# Interface mutations in a minibinder against Leptospira tRNA(adenine(34)) deaminase

The target was the Leptospira tRNA(adenine(34)) deaminase, an enzyme that converts adenosine to inosine at the tRNA wobble position. The site spanned strands, loops and a helical stretch of its surface.

Target sequence: MDLVGRFLNAYKSAKQQYPNEIPSFTQIYDPSGNLLAESNNLVESTLNATEHSEINAINKALKTLREKYLIDVTLLTALEPCLQCAGSILRVKIPRVLYFLPAKKGEGITSYSTESIYLLNHFPKLEYIENSEIMNDFKEFFKEKR

Starting 72-residue minibinder: QRHYDLAEYERVFRDRPADWKIFEDFKELLRELREHQQSPKRTKYHEEVLKNQIEKRNELLELRMAAARRAQ

A model of the two together, with the target as the first chain:
């Protein structure tokens, strides 16, 4: 099963573990296809707005590898990384990011300016993969919370 | 019409690993855009994401080109 299939299978289980969290989920794989780390959003669970799934997965992967950079990994995440997570992705030099749902215009990694990318000296390749289950899960989450 | 001087980028960046990565991804994205534009599953958003990344990389490569010329 490829990385996308493995991610989507894990996502199905992970979203049920934290029903009060935005159903974002992140996995990081090494170049051999081994899972280095994964995490849900933990914003509500920790009362900390910075605890996005991408941040937590990055921190876990760095700790596991005992490194400060993630130069050969693939990061998969349900929602397009926000500006905070984008900054972290560029800082640790992740070369490849797959995501399944766009952020609002101006709020995510696809909106990073050329100047910001130039100053951080790294630009990950971004791959969008349309997925109706993830899209519907986010729609239902925000509908129920209104 | 868009045309890019890929041969010049290759000549300048072959010995600059970070710039080479930007260039390699640029070439991959150009191929992906061509393939996507001919796909029956083409979407406006997906095409915009590919074009956005291509445009930003072109800007970066031009800046790196200027920097490389100054260092010579």

All structures were modeled, and the effects on binding were estimated from them without experimental testing.

## Binder helices 2 and 3

The first candidate carried K21L/D25W/R64M. On binder helix 2, Lys21 had grazed target Pro95 and Asp25 had rested against target Lys125; Arg64 on helix 3 had no consistent partner. Predicted binding was far weaker than for the starting design. The binder could not be placed reliably, leaving the cause unresolved.

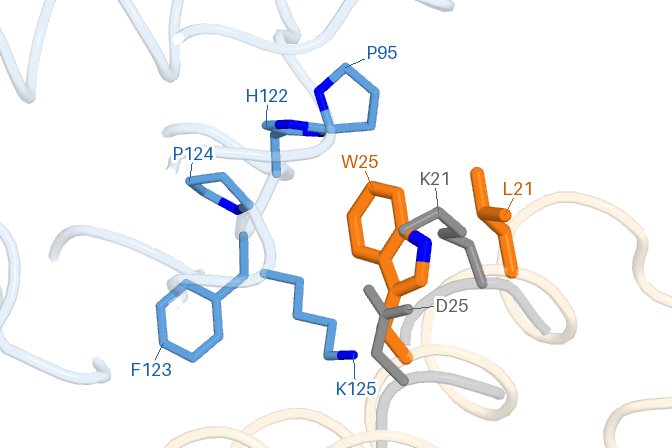
D25W and K21L overlaid on the earlier pose near target Pro95 and Lys125, with old side chains gray, new ones orange and target residues blue. Dashes in these pictures mark polar contacts in a single prediction; the text follows the consensus of the predictions, so the two can differ.

H46Q/R57L/L60I altered helix 3, where His46 had contacted target Tyr128, Arg57 had hydrogen-bonded to the backbone of target Phe123 and Pro124, and Leu60 had met target Tyr118. A large predicted loss followed. No dependable binding arrangement emerged, and no single mutation could be blamed.

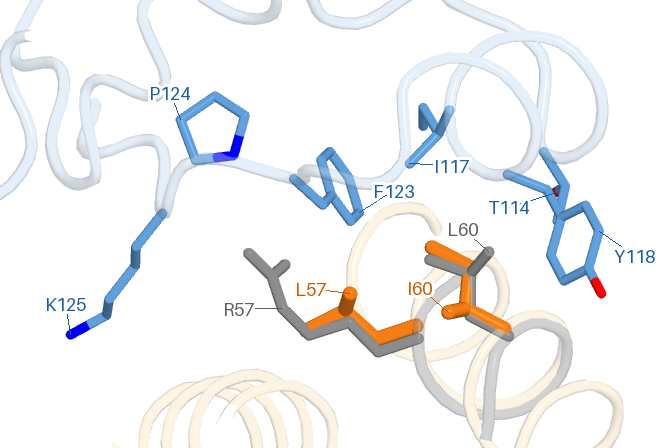
L60I and R57L overlaid on the earlier pose beside target Tyr118, Phe123 and Pro124.

Y45H/L60I/R64K changed binder Leu60 and Arg64 along with Tyr45, a helix 3 residue that had hydrogen-bonded to target Tyr99 and nestled against Tyr99, Pro102 and Tyr128. The combination was predicted to be deleterious. Ile60 touched target Thr114 and Tyr118, and Lys64 reached Tyr118, but His45 lost target Tyr99 and binder Lys56 lost target Phe123. These losses may have outweighed the additions.

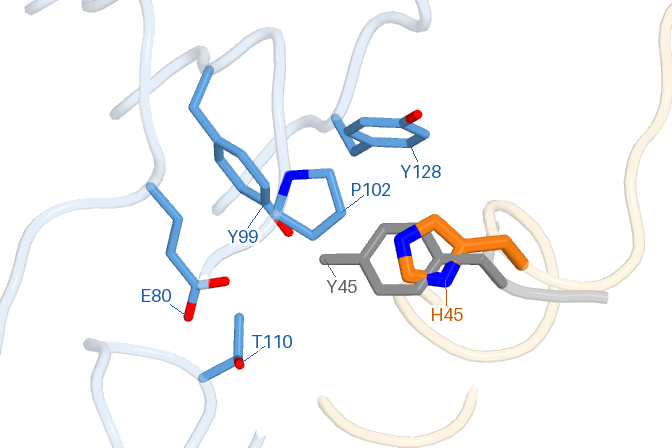
Y45H among target Tyr99, Pro102 and Tyr128.

## The target strands and neighboring backbone

V49L lengthened a helix 3 side chain that had only brushed target Tyr99. Predicted binding was stronger, and the mutation was carried forward. Leu49 lay against target Leu126, Glu127 and Tyr128, while binder His46 gained a hydrogen bond to the Tyr128 backbone. Leucine probably reached strand surface that valine was too short to cover.

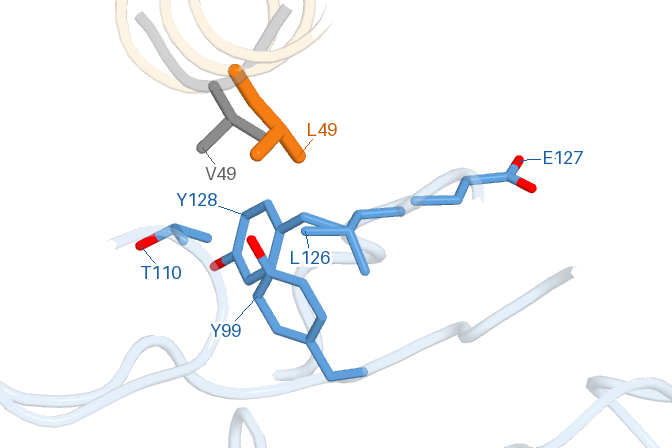
V49L beside target Tyr99, Leu126, Glu127 and Tyr128.

K56R replaced a helix 3 lysine that had hydrogen-bonded to the backbone of target Thr110 and Tyr112 and leaned on Phe123. The result was a predicted loss relative to the V49L design. Arginine kept the hydrogen bonds but not the Phe123 contact, suggesting that lysine's shape mattered beyond its charge.

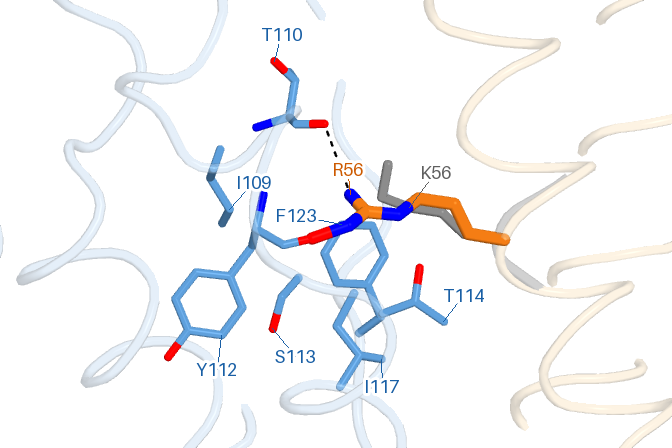
K56R near target Thr110, Tyr112 and Phe123.

The next candidate was D25Y/N52S/R64E. In the best design so far, binder Asp25 had skimmed target Phe123 and Lys125, Asn52 had hydrogen-bonded to the target Thr110 backbone, and Arg64 had bonded to target Asn121 and the Tyr118 backbone. Predicted binding was much weaker, with no reliable placement. Removing those polar partners may have contributed.

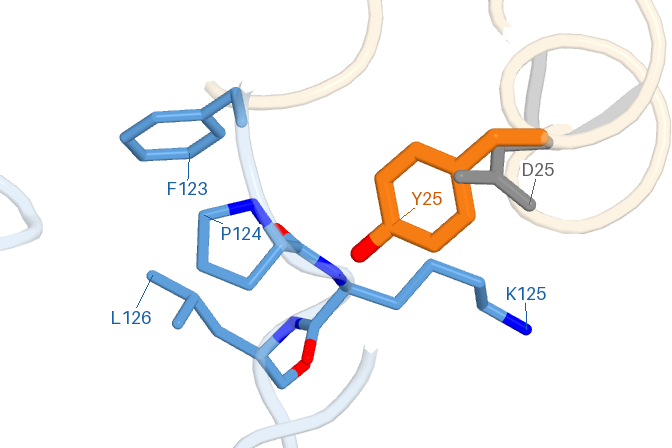
D25Y superimposed on the earlier pose near target Phe123 and Lys125.

D25E alone extended the binder aspartate at the fringe of target Phe123 and Lys125. It was predicted to be about neutral and was not retained. Glu25 only grazed Phe123, so neither acid appeared to contribute much in this pose.

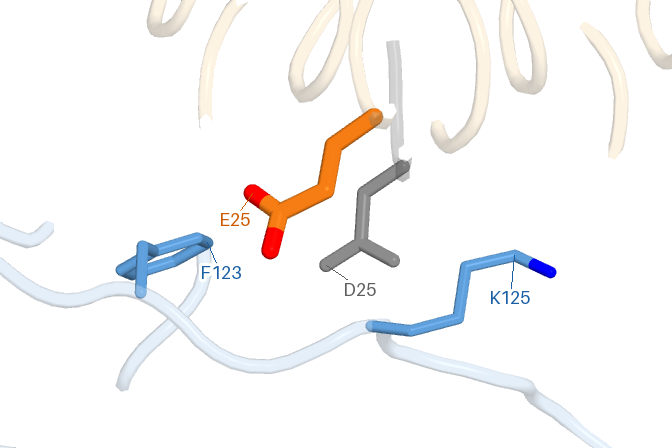
D25E beside target Phe123 and Lys125.

Y45A removed the binder ring that had sat against target Tyr99, Pro102 and Tyr128. The predicted loss was large. Alanine retained only the Tyr128 contact, implying that tyrosine's broad surface, its hydrogen bond to Tyr99, or both were important.

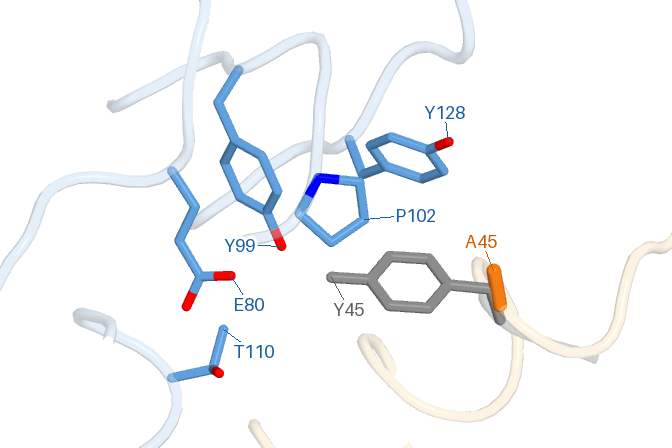
Y45A with target Tyr99, Pro102 and Tyr128.

E32Y/L49H/N52I replaced binder Glu32, which had formed a salt bridge with target Lys125, Leu49 on the target strand, and Asn52 at the target Thr110 backbone. This set was predicted to be strongly deleterious. The binder's position became uncertain; losing the charge pair and putting polar histidine into a hydrophobic contact were plausible causes.

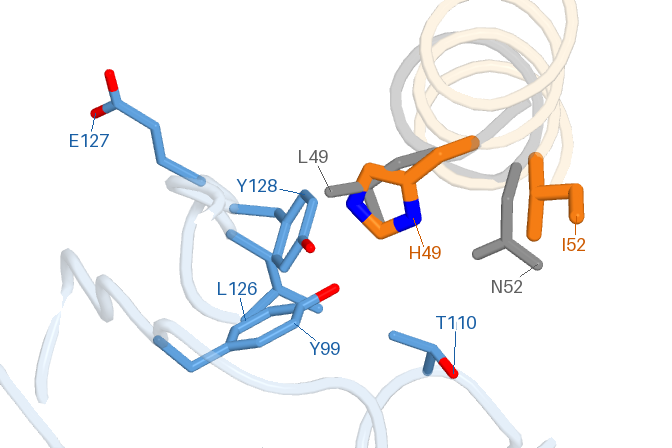
L49H and N52I overlaid on the earlier pose near target Thr110, Leu126 and Tyr128.

## The target helix and flanking surfaces

E59W exchanged a helix 3 glutamate that had hydrogen-bonded to target Thr114. Predicted binding weakened. Trp59 contacted target Thr114 and Glu115 without that bond, and binder Lys56 lost its bond to the target Tyr112 backbone. Added bulk apparently did not compensate for the polar contacts.

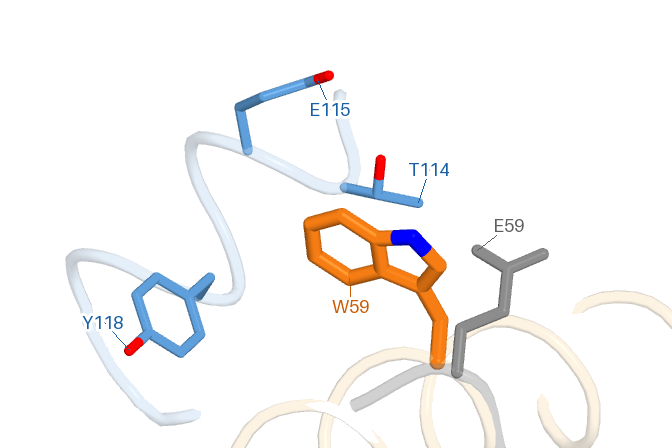
E59W beside target Thr114, Glu115 and Tyr118.

D25N/Y45H/R57L changed the binder's peripheral Asp25, Tyr45 at target Tyr99, and Arg57 at the backbone of target Phe123 and Pro124. The candidate showed a large predicted loss. Without a trustworthy model of the complex, contacts could not explain it, although earlier candidates lacking Tyr45 had also fared poorly.

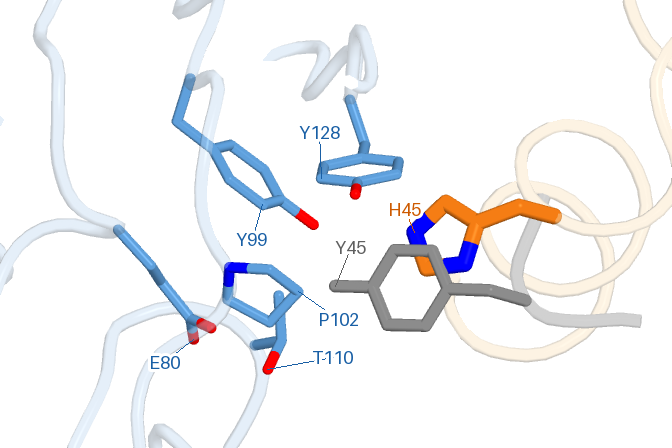
Y45H near target Glu80, Tyr99, Pro102 and Tyr128.

I22P replaced a helix 2 isoleucine that had lightly touched target Asn121. It was predicted to be deleterious. Pro22 had no stable partner, and binder Leu49, Lys56 and Arg64 lost interactions with target Tyr128, Tyr112 and Tyr118, respectively. Proline lacks the backbone NH used in helical hydrogen bonds, so a distorted helix may explain these distant effects.

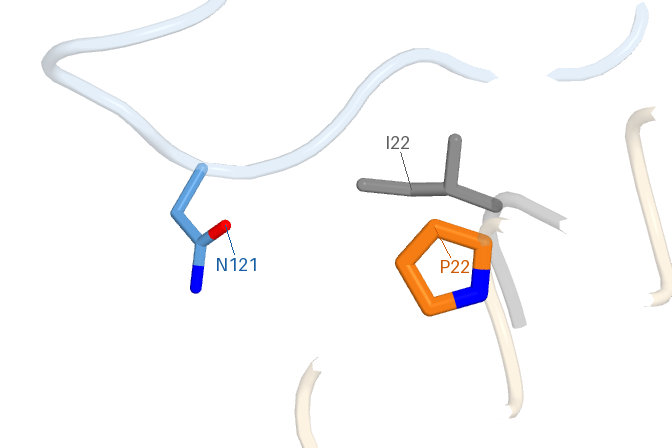
I22P near target Asn121.

Y45K put a flexible, charged chain where the binder's tyrosine had met target Tyr99, Pro102 and Tyr128. Predicted binding fell sharply. Like alanine, lysine kept only Tyr128, suggesting that length could not substitute for the hydroxyl-bearing ring.

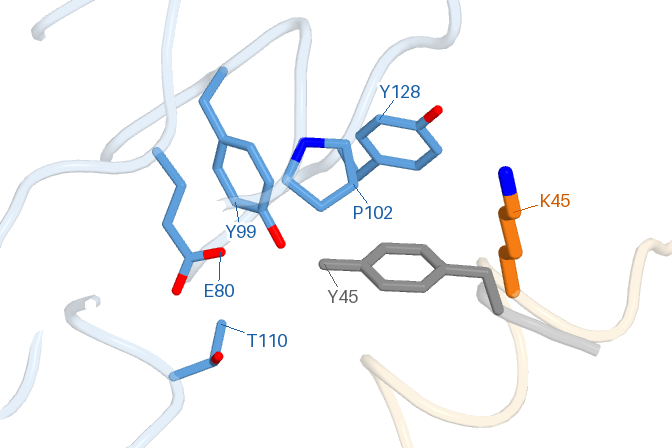
Y45K among target Tyr99, Pro102 and Tyr128.

## Around target Tyr118, Phe123 and Leu126

E28R/H46Q/R57L spanned both contacting helices. Binder Glu28 had formed a salt bridge with target Lys125, His46 had engaged target Tyr128, and Arg57 had bonded to the backbone of target Phe123 and Pro124. The outcome was a predicted gain, and all three mutations joined V49L in the best design so far.

The binder shifted on the target. Arg28 hydrogen-bonded to the target Phe123 backbone, Gln46 bonded to the backbone of target Leu126 and Tyr128, and Leu57 settled against target Thr114 and Tyr118. Binder Ile22 now met Tyr118, while binder Asp25 hydrogen-bonded to it and contacted Phe123. Target Lys125 lost its salt bridges and its contact with binder Leu29, and binder Leu49 left Tyr128.

Backbone bonding and fuller coverage of Tyr118 probably outweighed these losses, but no mutation was isolated. H46Q/R57L had accompanied a large predicted loss when combined with L60I in the starting design, so its effect may depend on context.

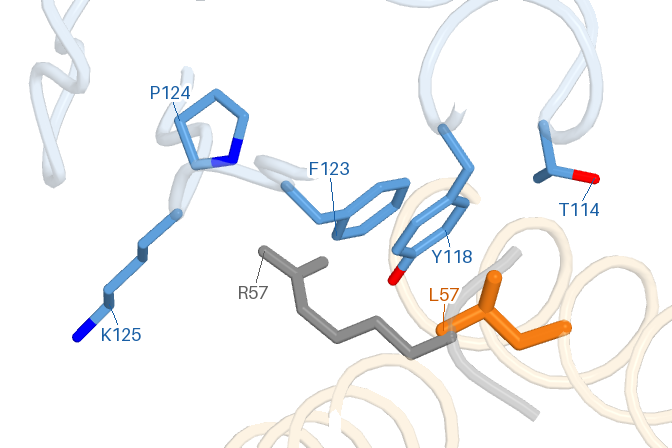
R57L with target Thr114, Tyr118, Phe123 and Pro124.

D25Y/L29R/L49N was made in this new background. Binder Asp25 had bonded to target Tyr118, Leu29 had rested on target Phe123, and Leu49 had contacted target Thr110 and Leu126. Predicted binding was far weaker. No reliable pose was found, possibly because polar residues replaced both leucines while a bulky ring replaced the aspartate.

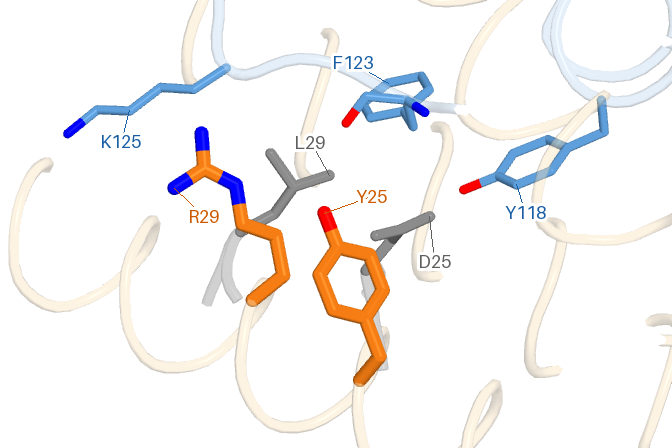
D25Y and L29R overlaid on the earlier pose near target Tyr118, Phe123 and Lys125.

K21I/E32F/Q53A introduced nonpolar residues where binder Lys21 had grazed target Asn121 and Phe123, Glu32 had lain against target Lys125, and Gln53 had met Phe123. A large predicted loss resulted. The modeled placement was too uncertain to reveal why.

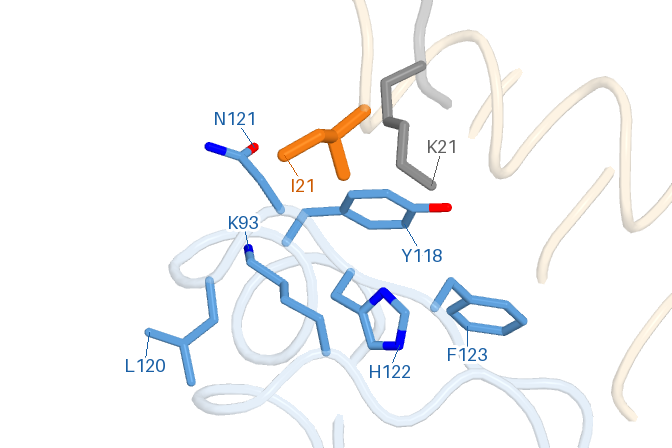
K21I superimposed on the earlier pose beside target Asn121 and Phe123.

L49V restored the original valine where the binder's leucine had touched target Thr110 and Leu126. The reversion was predicted to be strongly deleterious. Valine kept Thr110 but lost Leu126, and a new contact between binder Lys21 and target Asn121 did not compensate. Leucine's reach therefore appeared to matter in both poses.

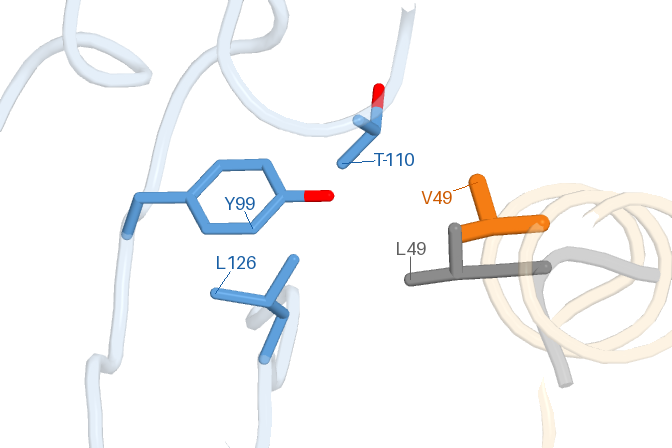
L49V beside target Tyr99, Thr110 and Leu126.

## The whole interface

The best design overall carried E28R/H46Q/V49L/R57L. Its interface was modeled with confidence, and its predicted binding was far stronger than that of the starting design.

Final sequence: QRHYDLAEYERVFRDRPADWKIFEDFKRLLRELREHQQSPKRTKYQEELLKNQIEKLNELLELRMAAARRAQ

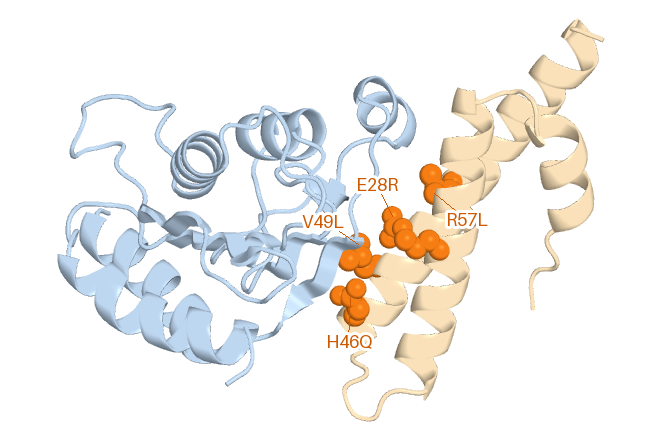
The final complex, with the target pale blue, the binder pale orange and the E28R/H46Q/V49L/R57L side chains as orange spheres.

The predictions most clearly favored tyrosine at binder position 45, against target Tyr99, Pro102 and Tyr128, and leucine at 49, long enough to reach target Leu126. As a group, they favored binder Arg28 and Gln46 for hydrogen bonds to the target backbone, with hydrophobic Leu57 against target Thr114 and Tyr118. Binder Ile22, Asp25 and Leu60 also surrounded Tyr118, and binder Leu29 and Gln53 covered target Phe123, although their individual contributions in this pose were untested.

The predictions disfavored alanine or lysine at binder position 45, valine at 49 and proline at 22 in helix 2. In the earlier pose, they also preferred lysine to arginine at 56 and a hydrogen-bonding glutamate to tryptophan at 59. Overall, they favored well-fitted aromatic and aliphatic side chains supported by hydrogen bonds to the target backbone, rather than added bulk alone.